Side-chain replacements in a nanobody against a HicB family antitoxin

The target is a bacterial HicB family antitoxin from a type II toxin-antitoxin system.

Target sequence: MKIFTAIVERDSDTKLYVGYVPGFPGAHSQAESLDELQENLREVIEMLLEDEDLAFETEFVGTQQIAIQ

Starting nanobody, numbered sequentially along the chain: EVQLVESGGGLVQAGGSLRLFCAASGFTFPPFLLAWLRQAPGKRREWVAYITYIQRTEYADSVRDRFTISRDNAKNTVSLQMNSLKPEDTAIYFCAAITVPRPTASLPRGARFHWGQGTQVTVSS

Structure prediction before any mutation:
Amino acid sequence: MKIFTAIVERDSDTKLYVGYVPGFPGAHSQAESLDELQENLREVIEMLLEDEDLAFETEFVGTQQIAIQ
Amino acid sequence: EVQLVESGGGLVQAGGSLRLFCAASGFTFPPFLLAWLRQAPGKRREWVAYITYIQRTEYADSVRDRFTISRDNAKNTVSLQMNSLKPEDTAIYFCAAITVPRPTASLPRGARFHWGQGTQVTVSS
């Protein structure tokens, strides 16, 4: 099992949920719901992982939450 | 049927500029992502830049601040402005698109990665 972390935002103009995997070029999608977004991202990620000719520049190491008082 | 047609490649001296164009057709909805990738002889294909339907862009570190990607959602075109070209930028440049089916109760999985035939860019020293 492989797990990927997506950053999820809601676009204020279209009201779509937009998601991407940091450090994973092309792993972007959008949807009207979070469940659809997860499904779309899974399909995109699976497709990209099958292409052995693609090169990647960076390594994802994690996320940090920063609190502001 | 989906078609991606690149143009604008050619021979240019180091320090020069080129603008690549790609016309994408056959989509019923504009692709989530349009991209430029490149492949130099004997090397793996690498991402150069991509742009989403909502105009978010990302660039490879090697081209950041020299290349600019833009797209026209109404025309389904994408372009790549390449400035300050180096011999290391010599490659075949491919236009690419990623699509997924619109979400409905009955849609099967369908993420698709579409490629053009490529356009050669040669940067002489």
């Amino acid at each position: 099992m492989k797990i990927f972390t997506a950053i999820v935002e809601r676009d204020s103009d279209t009201k779509l949920y937009v998601g991407y995997v940091p450090g994973f070029p092309g792993a972007h999608s959008q949807a009207e719901s979070l469940d659809e977004l997860q499904e779309n991202l899974r399909e995109v990620i699976e497709m990209l992982l099958e292409d052995e000719d693609l090169a990647f520049e960076t390594e994802f190491v994690g996320t940090q939450q920063i609190a502001i008082q | 049927e989906v078609q991606l047609v690149e143009s604008g490649g050619g021979l240019v001296q180091a320090g020069g500029s080129l603008r690549l164009f790609c016309a994408a057709s056959g989509f019923t909805f504009p692709p989530f992502l349009l991209a430029w990738l490149r492949q130099a002889p004997g090397k793996r294909r690498e991402w150069v830049a991509y742009i989403t339907y909502i105009q978010r862009t990302e660039y490879a570190d090697s081209v950041r601040d020299r290349f600019t990607i833009s797209r026209d959602n109404a025309k389904n075109t994408v372009s790549l402005q390449m400035n300050s070209l180096k011999p290391e930028d010599t490659a075949i440049y491919f236009c690419a698109a990623i699509t997924v089916p619109r979400p409905t109760a009955s849609l099967p999985r369908g993420a698709r990665f579409h490629w053009g035939q490529g356009t050669q860019v040669t940067v002489s020293s």

All structures and effects on binding described here are computed predictions, not measurements.

1. According to the prediction, the Phe113 to Leu variant binds the target about as well as the starting design, which remains the current lead. In the binder's CDR3 loop, Phe113 rests on Met47 and Leu48 of a target helix. Leucine keeps only the Met47 contact, suggesting that a smaller hydrophobic group suffices.

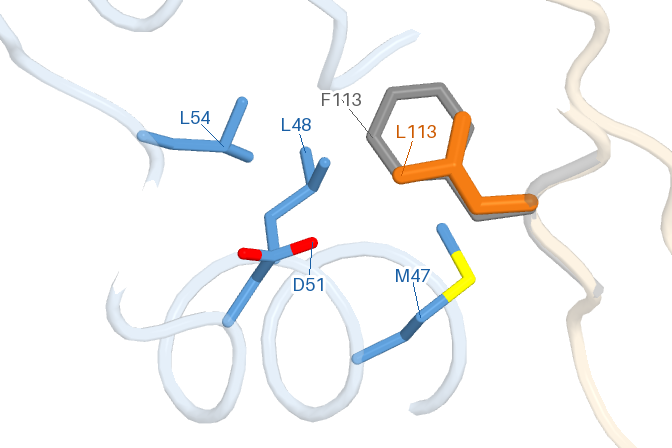
Phe113 to Leu, with the old side chain gray, the new one orange, and target Met47, Leu48, Asp51 and Leu54 blue. Throughout, dashed lines are the polar contacts of just the one model drawn; the text counts only contacts that most of the models share.

2. The short version for Pro103 to Asn: likely no change in binding. The CDR3 proline lies against target Glu36, whereas asparagine finds no lasting partner, so that contact appears to contribute little. Proline is retained.

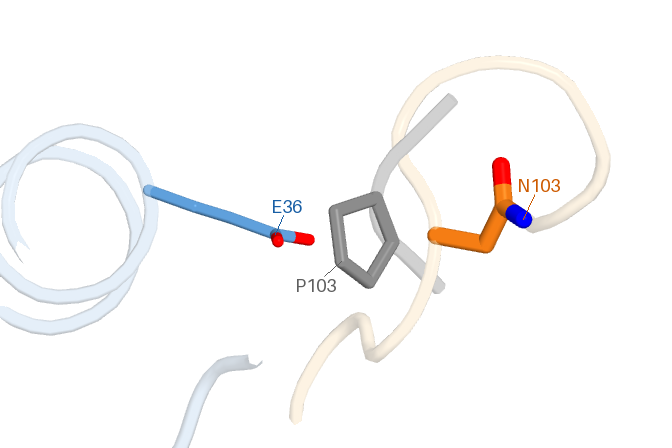
Pro103 to Asn beside target Glu36.

3. The variant combining Ile98 to Ala with Arg109 to Gly is compared with the current lead, and its predicted binding is judged worse. In CDR3, Ile98 covers target Gly26, Val44 and Met47, while Arg109 leans on target Glu43. Shortening both plausibly removes useful packing, but the variant cannot be placed reliably and is set aside.

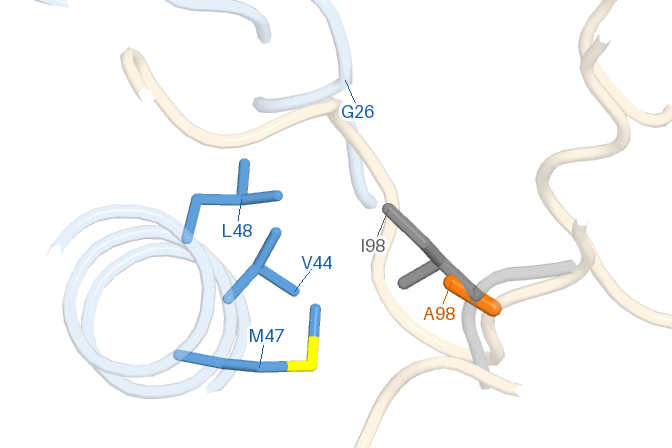
Ile98 to Ala, overlaid on the earlier design's pose, with target Gly26, Val44, Met47 and Leu48.

4. Through Val100 to Ile and Phe113 to Leu, the binder's expected affinity rises, and this variant becomes the current lead. Ile100 keeps valine's contact with target Asn40 and also reaches Val44, while Leu113 sits on target Met47. Other contacts shift, including a new salt bridge from binder Arg56 to target Asp11. Since Leu113 alone changes little, the longer hydrophobic side chain at position 100 is the likelier cause.

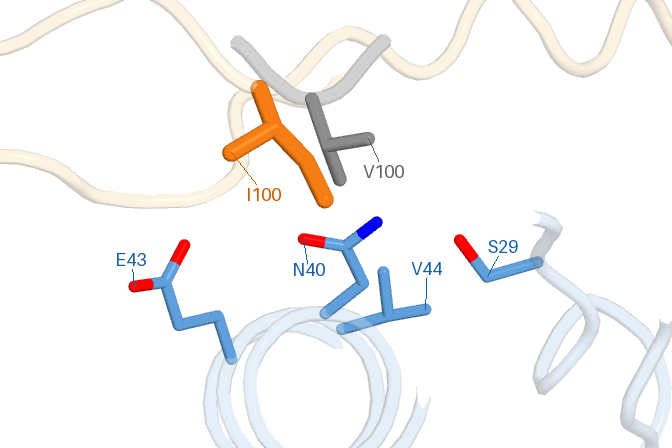
Val100 to Ile among target Ser29, Asn40, Glu43 and Val44.

5. In the Phe32 to Glu variant, modelled recognition of the target is better. The CDR1 phenylalanine only grazes Ser29 and Gln30 on a target strand, whereas glutamate forms hydrogen bonds with them. A carboxylate seems to suit these polar groups better than a nonpolar ring does, and Glu32 is carried forward.

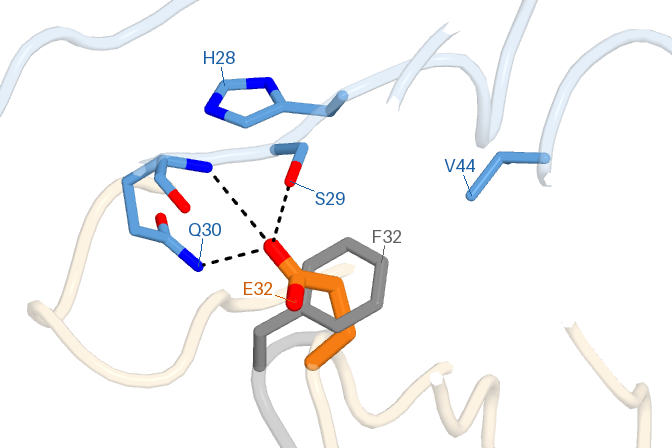
Phe32 to Glu with target His28, Ser29, Gln30 and Val44.

6. The variant with Leu33 to Tyr and Ile98 to Leu is predicted to bind better than the current lead, and replaces it. Leu33 merely touches target Gly26; tyrosine also hydrogen-bonds to that residue's backbone and lies against target His28. Leu98 keeps target Val44 but gives up Gly26 and Met47, and binder Trp47 gains a hydrogen bond to the backbone of target Pro25. The added polar contacts may explain the gain, though neither replacement is tested alone.

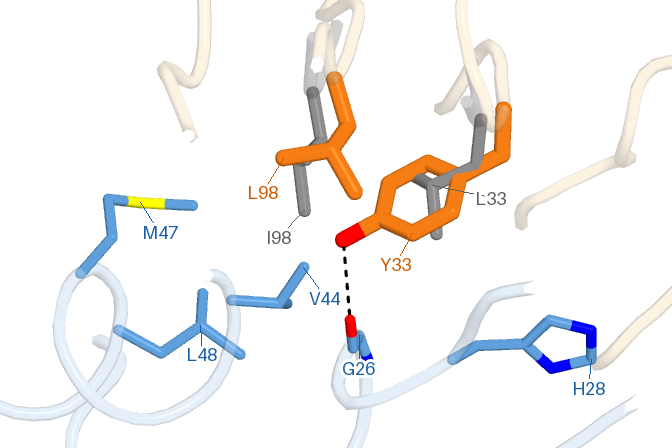
Leu33 to Tyr and Ile98 to Leu with target Gly26, His28, Val44, Met47 and Leu48.

7. For Tyr33 to Thr with Arg112 to Phe, the short version is likely much worse binding. Threonine is probably too short to reproduce tyrosine's bond to target Gly26, while Arg112 of CDR3 only brushes target Met47 beforehand. No dependable pose emerges to clarify either effect, and the current lead stands.

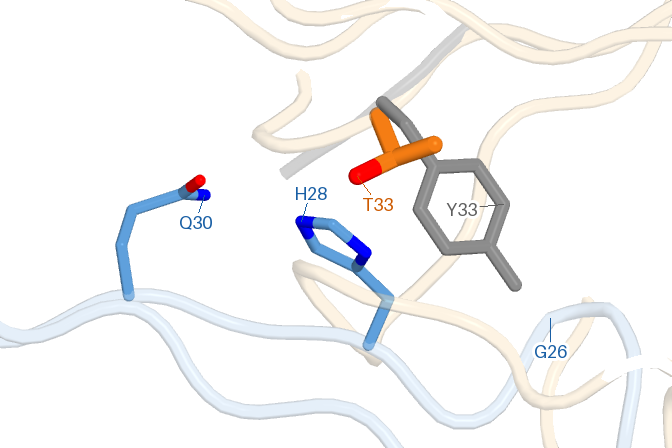
Tyr33 to Thr, overlaid on the earlier design's pose, with target Gly26, His28 and Gln30.

8. Set against the current lead, the Glu32 to Phe variant is judged far worse in predicted binding. Phenylalanine cannot supply glutamate's hydrogen bonds to target Ser29 and Gln30, including the Gln30 backbone, and the binder's placement becomes uncertain. This reversal agrees with variant 5, and Glu32 stays.

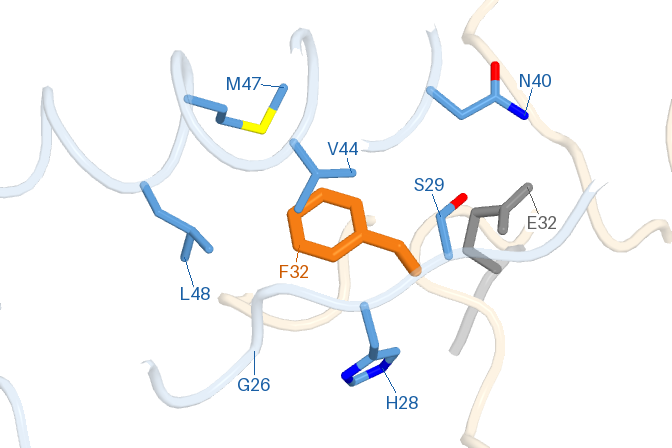
Glu32 to Phe with target residues including Gly26, His28, Ser29 and Val44.

9. When the binder is modified through Ile54 to Phe and Ala111 to Tyr, its computed affinity falls sharply. Ile54 of CDR2 contacts target Asp11 and Thr14. Ala111 of CDR3 nestles against target Glu43 and Val44, with its backbone bonded to Glu43. A large ring may not fit so near the helix, but the pose is unreliable and either replacement could be responsible. Neither is kept.

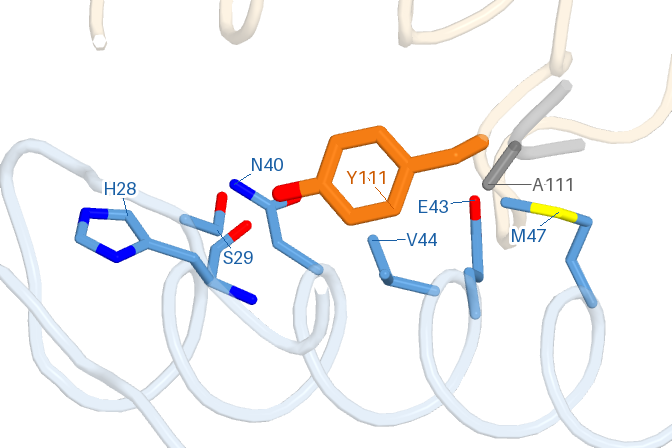
Ala111 to Tyr, overlaid on the earlier design's pose, with target residues including Asn40, Glu43, Val44 and Met47.

10. In the Arg56 to Gly variant, predicted recognition is poorer. The CDR2 arginine forms salt bridges with target Glu9 and Asp11 and rests on Val18, while glycine makes no persistent contact. A long, positively charged side chain appears well matched to this acidic patch, and Arg56 is retained.

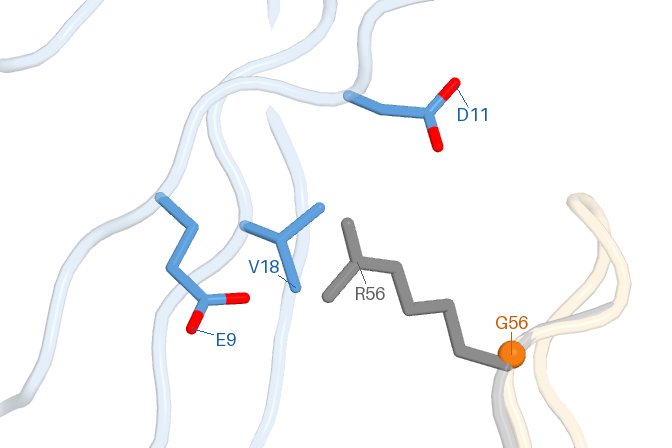
Arg56 to Gly with target Glu9, Asp11 and Val18.

11. According to the prediction, the variant with Tyr33 to Leu and Thr52 to Asp binds far worse than the current lead and is dropped. Leu33 still touches target Gly26 and His28 but lacks the bond to the Gly26 backbone. Asp52 keeps threonine's contact with target His28, adds a hydrogen bond to it and reaches Gln30, while binder Tyr50 loses its own bond to that histidine. The new interactions apparently do not compensate for those lost.

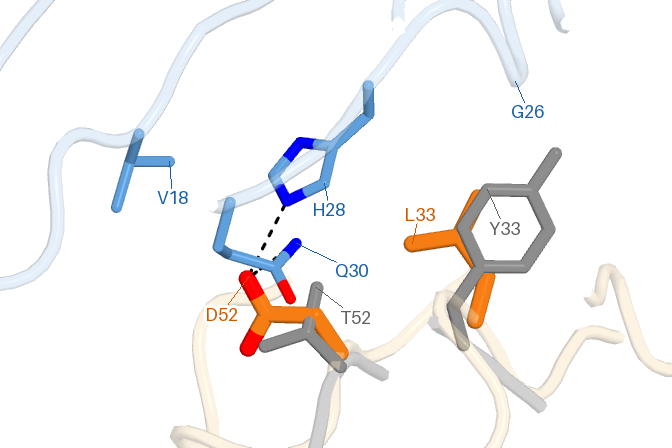
Tyr33 to Leu and Thr52 to Asp with target Val18, Gly26, His28 and Gln30.

12. In brief, Tyr50 to Ala likely means much worse binding. The CDR2 tyrosine lies over target Gly26 and His28 and hydrogen-bonds to the histidine, whereas alanine holds on to neither. This single replacement suggests that the ring, its hydroxyl or both are central to the interface, and Tyr50 stays.

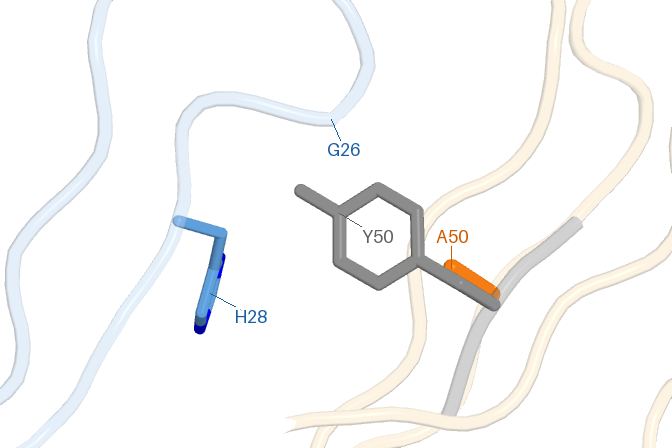
Tyr50 to Ala beside target Gly26 and His28.

13. The variant pairing Thr52 to His with Arg56 to Tyr is weighed against the current lead, and its modelled binding is judged far worse. His52 stays against target His28 and adds a hydrogen bond. Tyr56 preserves the contact with target Val18 but forfeits the salt bridges to Glu9 and Asp11. Loss of charge probably contributes, as in variant 10, although His52 may carry its own cost. Neither is adopted.

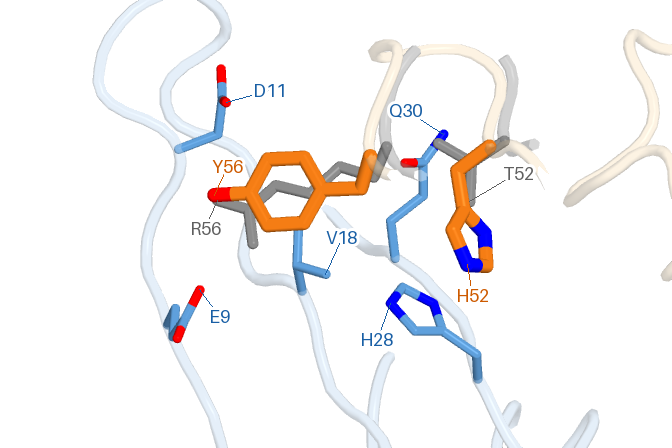
Thr52 to His and Arg56 to Tyr with target Glu9, Asp11, Val18, His28 and Gln30.

14. Through Tyr33 to Val and Leu98 to His, expected affinity falls steeply, leaving the current lead unchanged. Val33 loses target Gly26 and scarcely reaches His28. His98 now bonds to the backbone of target Gly26 and touches Met47 as well as Val44. Losing the tyrosine, setting a polar ring against hydrophobic residues, or both could account for the decline.

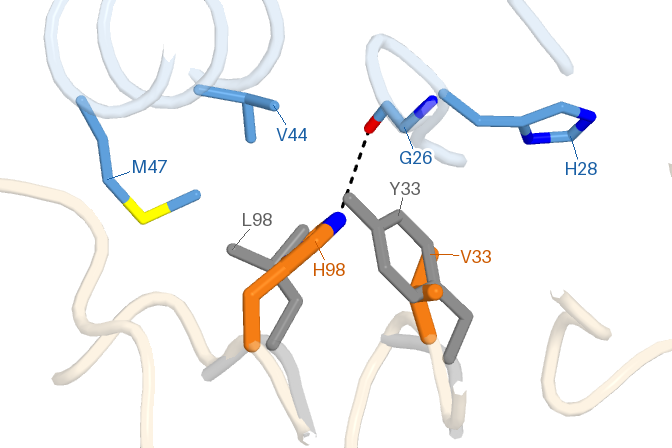
Tyr33 to Val and Leu98 to His with target Gly26, His28, Val44 and Met47.

15. In the variant with Tyr50 to Ser and Arg56 to Tyr, computed recognition is far poorer, and it is discarded. No trustworthy pose is available. Serine is presumably too small to cover target Gly26 and His28, and tyrosine cannot form salt bridges with target Glu9 and Asp11, in keeping with variants 12 and 10.

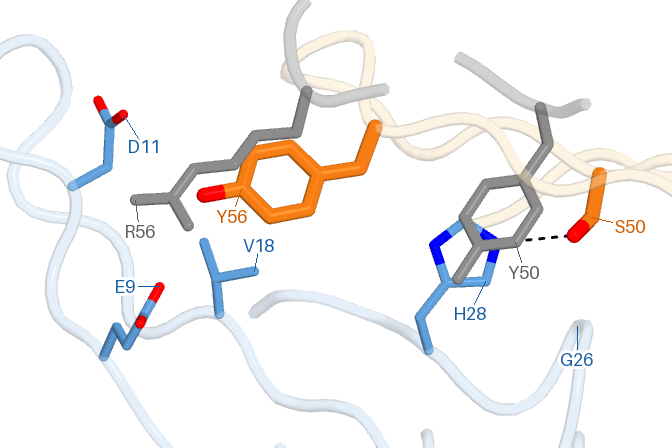
Tyr50 to Ser and Arg56 to Tyr with target Glu9, Asp11, Val18, Gly26 and His28.

16. The variant with Tyr53 to His and Arg112 to Tyr is predicted to bind far worse than the current lead and is not kept. Beforehand, Tyr53 of CDR2 rests on target Gln30, and Arg112 only skims target Met47. The variant has no well-defined placement, and these modest contacts do not explain so large a loss.

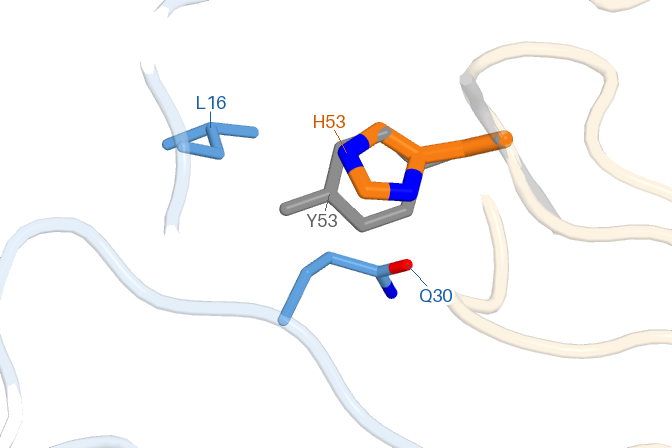
Tyr53 to His, overlaid on the earlier design's pose, with target Leu16 and Gln30.

17. The short version for Tyr33 to Thr with Arg109 to Lys: likely much worse binding. Thr33 loses tyrosine's hold on target Gly26 and His28. Arg109 hydrogen-bonds to target Asn40 and forms a salt bridge with Glu43, whereas lysine, despite its like charge, only grazes target Glu39 and Glu43. Either loss may matter, and the current lead remains.

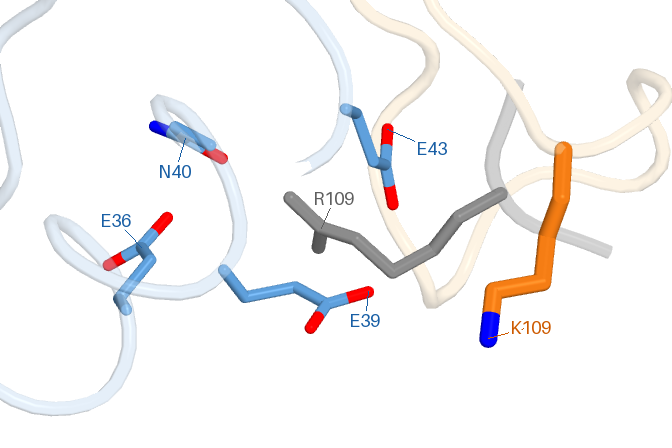
Arg109 to Lys with target Glu36, Glu39, Asn40 and Glu43.

18. Compared with the current lead, the Arg102 to Pro variant is judged far worse in predicted binding. Arg102 forms a salt bridge with target Glu36. Proline removes that charge and restricts the backbone, so it may also distort CDR3. Without a reliable pose these explanations remain open, and Arg102 is retained.

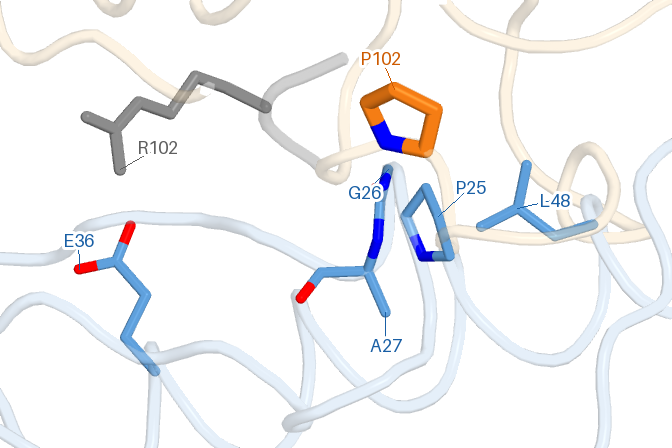
Arg102 to Pro, overlaid on the earlier design's pose, with target Pro25, Gly26, Ala27, Glu36 and Leu48.

The best design overall is variant 6, which carries Phe32 to Glu, Leu33 to Tyr, Ile98 to Leu, Val100 to Ile and Phe113 to Leu. It is predicted to bind far better than the starting design, with moderate confidence in the modelled interface.

Final sequence: EVQLVESGGGLVQAGGSLRLFCAASGFTFPPEYLAWLRQAPGKRREWVAYITYIQRTEYADSVRDRFTISRDNAKNTVSLQMNSLKPEDTAIYFCAALTIPRPTASLPRGARLHWGQGTQVTVSS

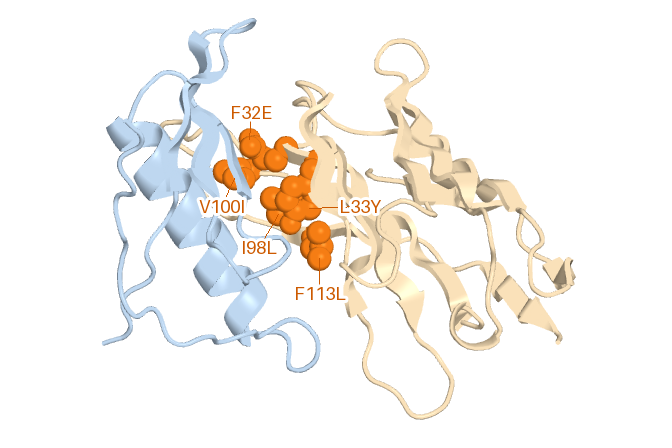
The whole final complex, with the target pale blue, the binder pale orange and the side chains that differ from the start as orange spheres.

Along the target stretch from Pro25 to Gln30, the predictions favor well-placed hydrogen bonds supported by aromatic packing: binder Glu32 for target Ser29 and Gln30, and binder Tyr50 and Tyr33 for target Gly26 and His28. Single replacements support Glu32 and Tyr50, whereas the case for Tyr33 rests on paired ones.

Opposite the target's acidic residues they favor arginine, at binder position 56 for Glu9 and Asp11, at 102 for Glu36 and, less certainly, at 109 for Glu43. Against target Val44 and Met47 they favor aliphatic side chains, with binder Leu98, Ile100 and probably a small residue at 111. Binder position 113 accepts leucine or phenylalanine, and 103 tolerates asparagine in the starting design.

The predictions disfavor phenylalanine at binder position 32, truncation of Tyr50, and loss of Arg56 or Arg102. Paired replacements also argue for caution with smaller residues at 33, aspartate or histidine at 52, alanine or histidine at 98, and aromatic rings at 54, 111 or 112. A new hydrogen bond is no assurance of better predicted binding when established contacts are lost alongside it.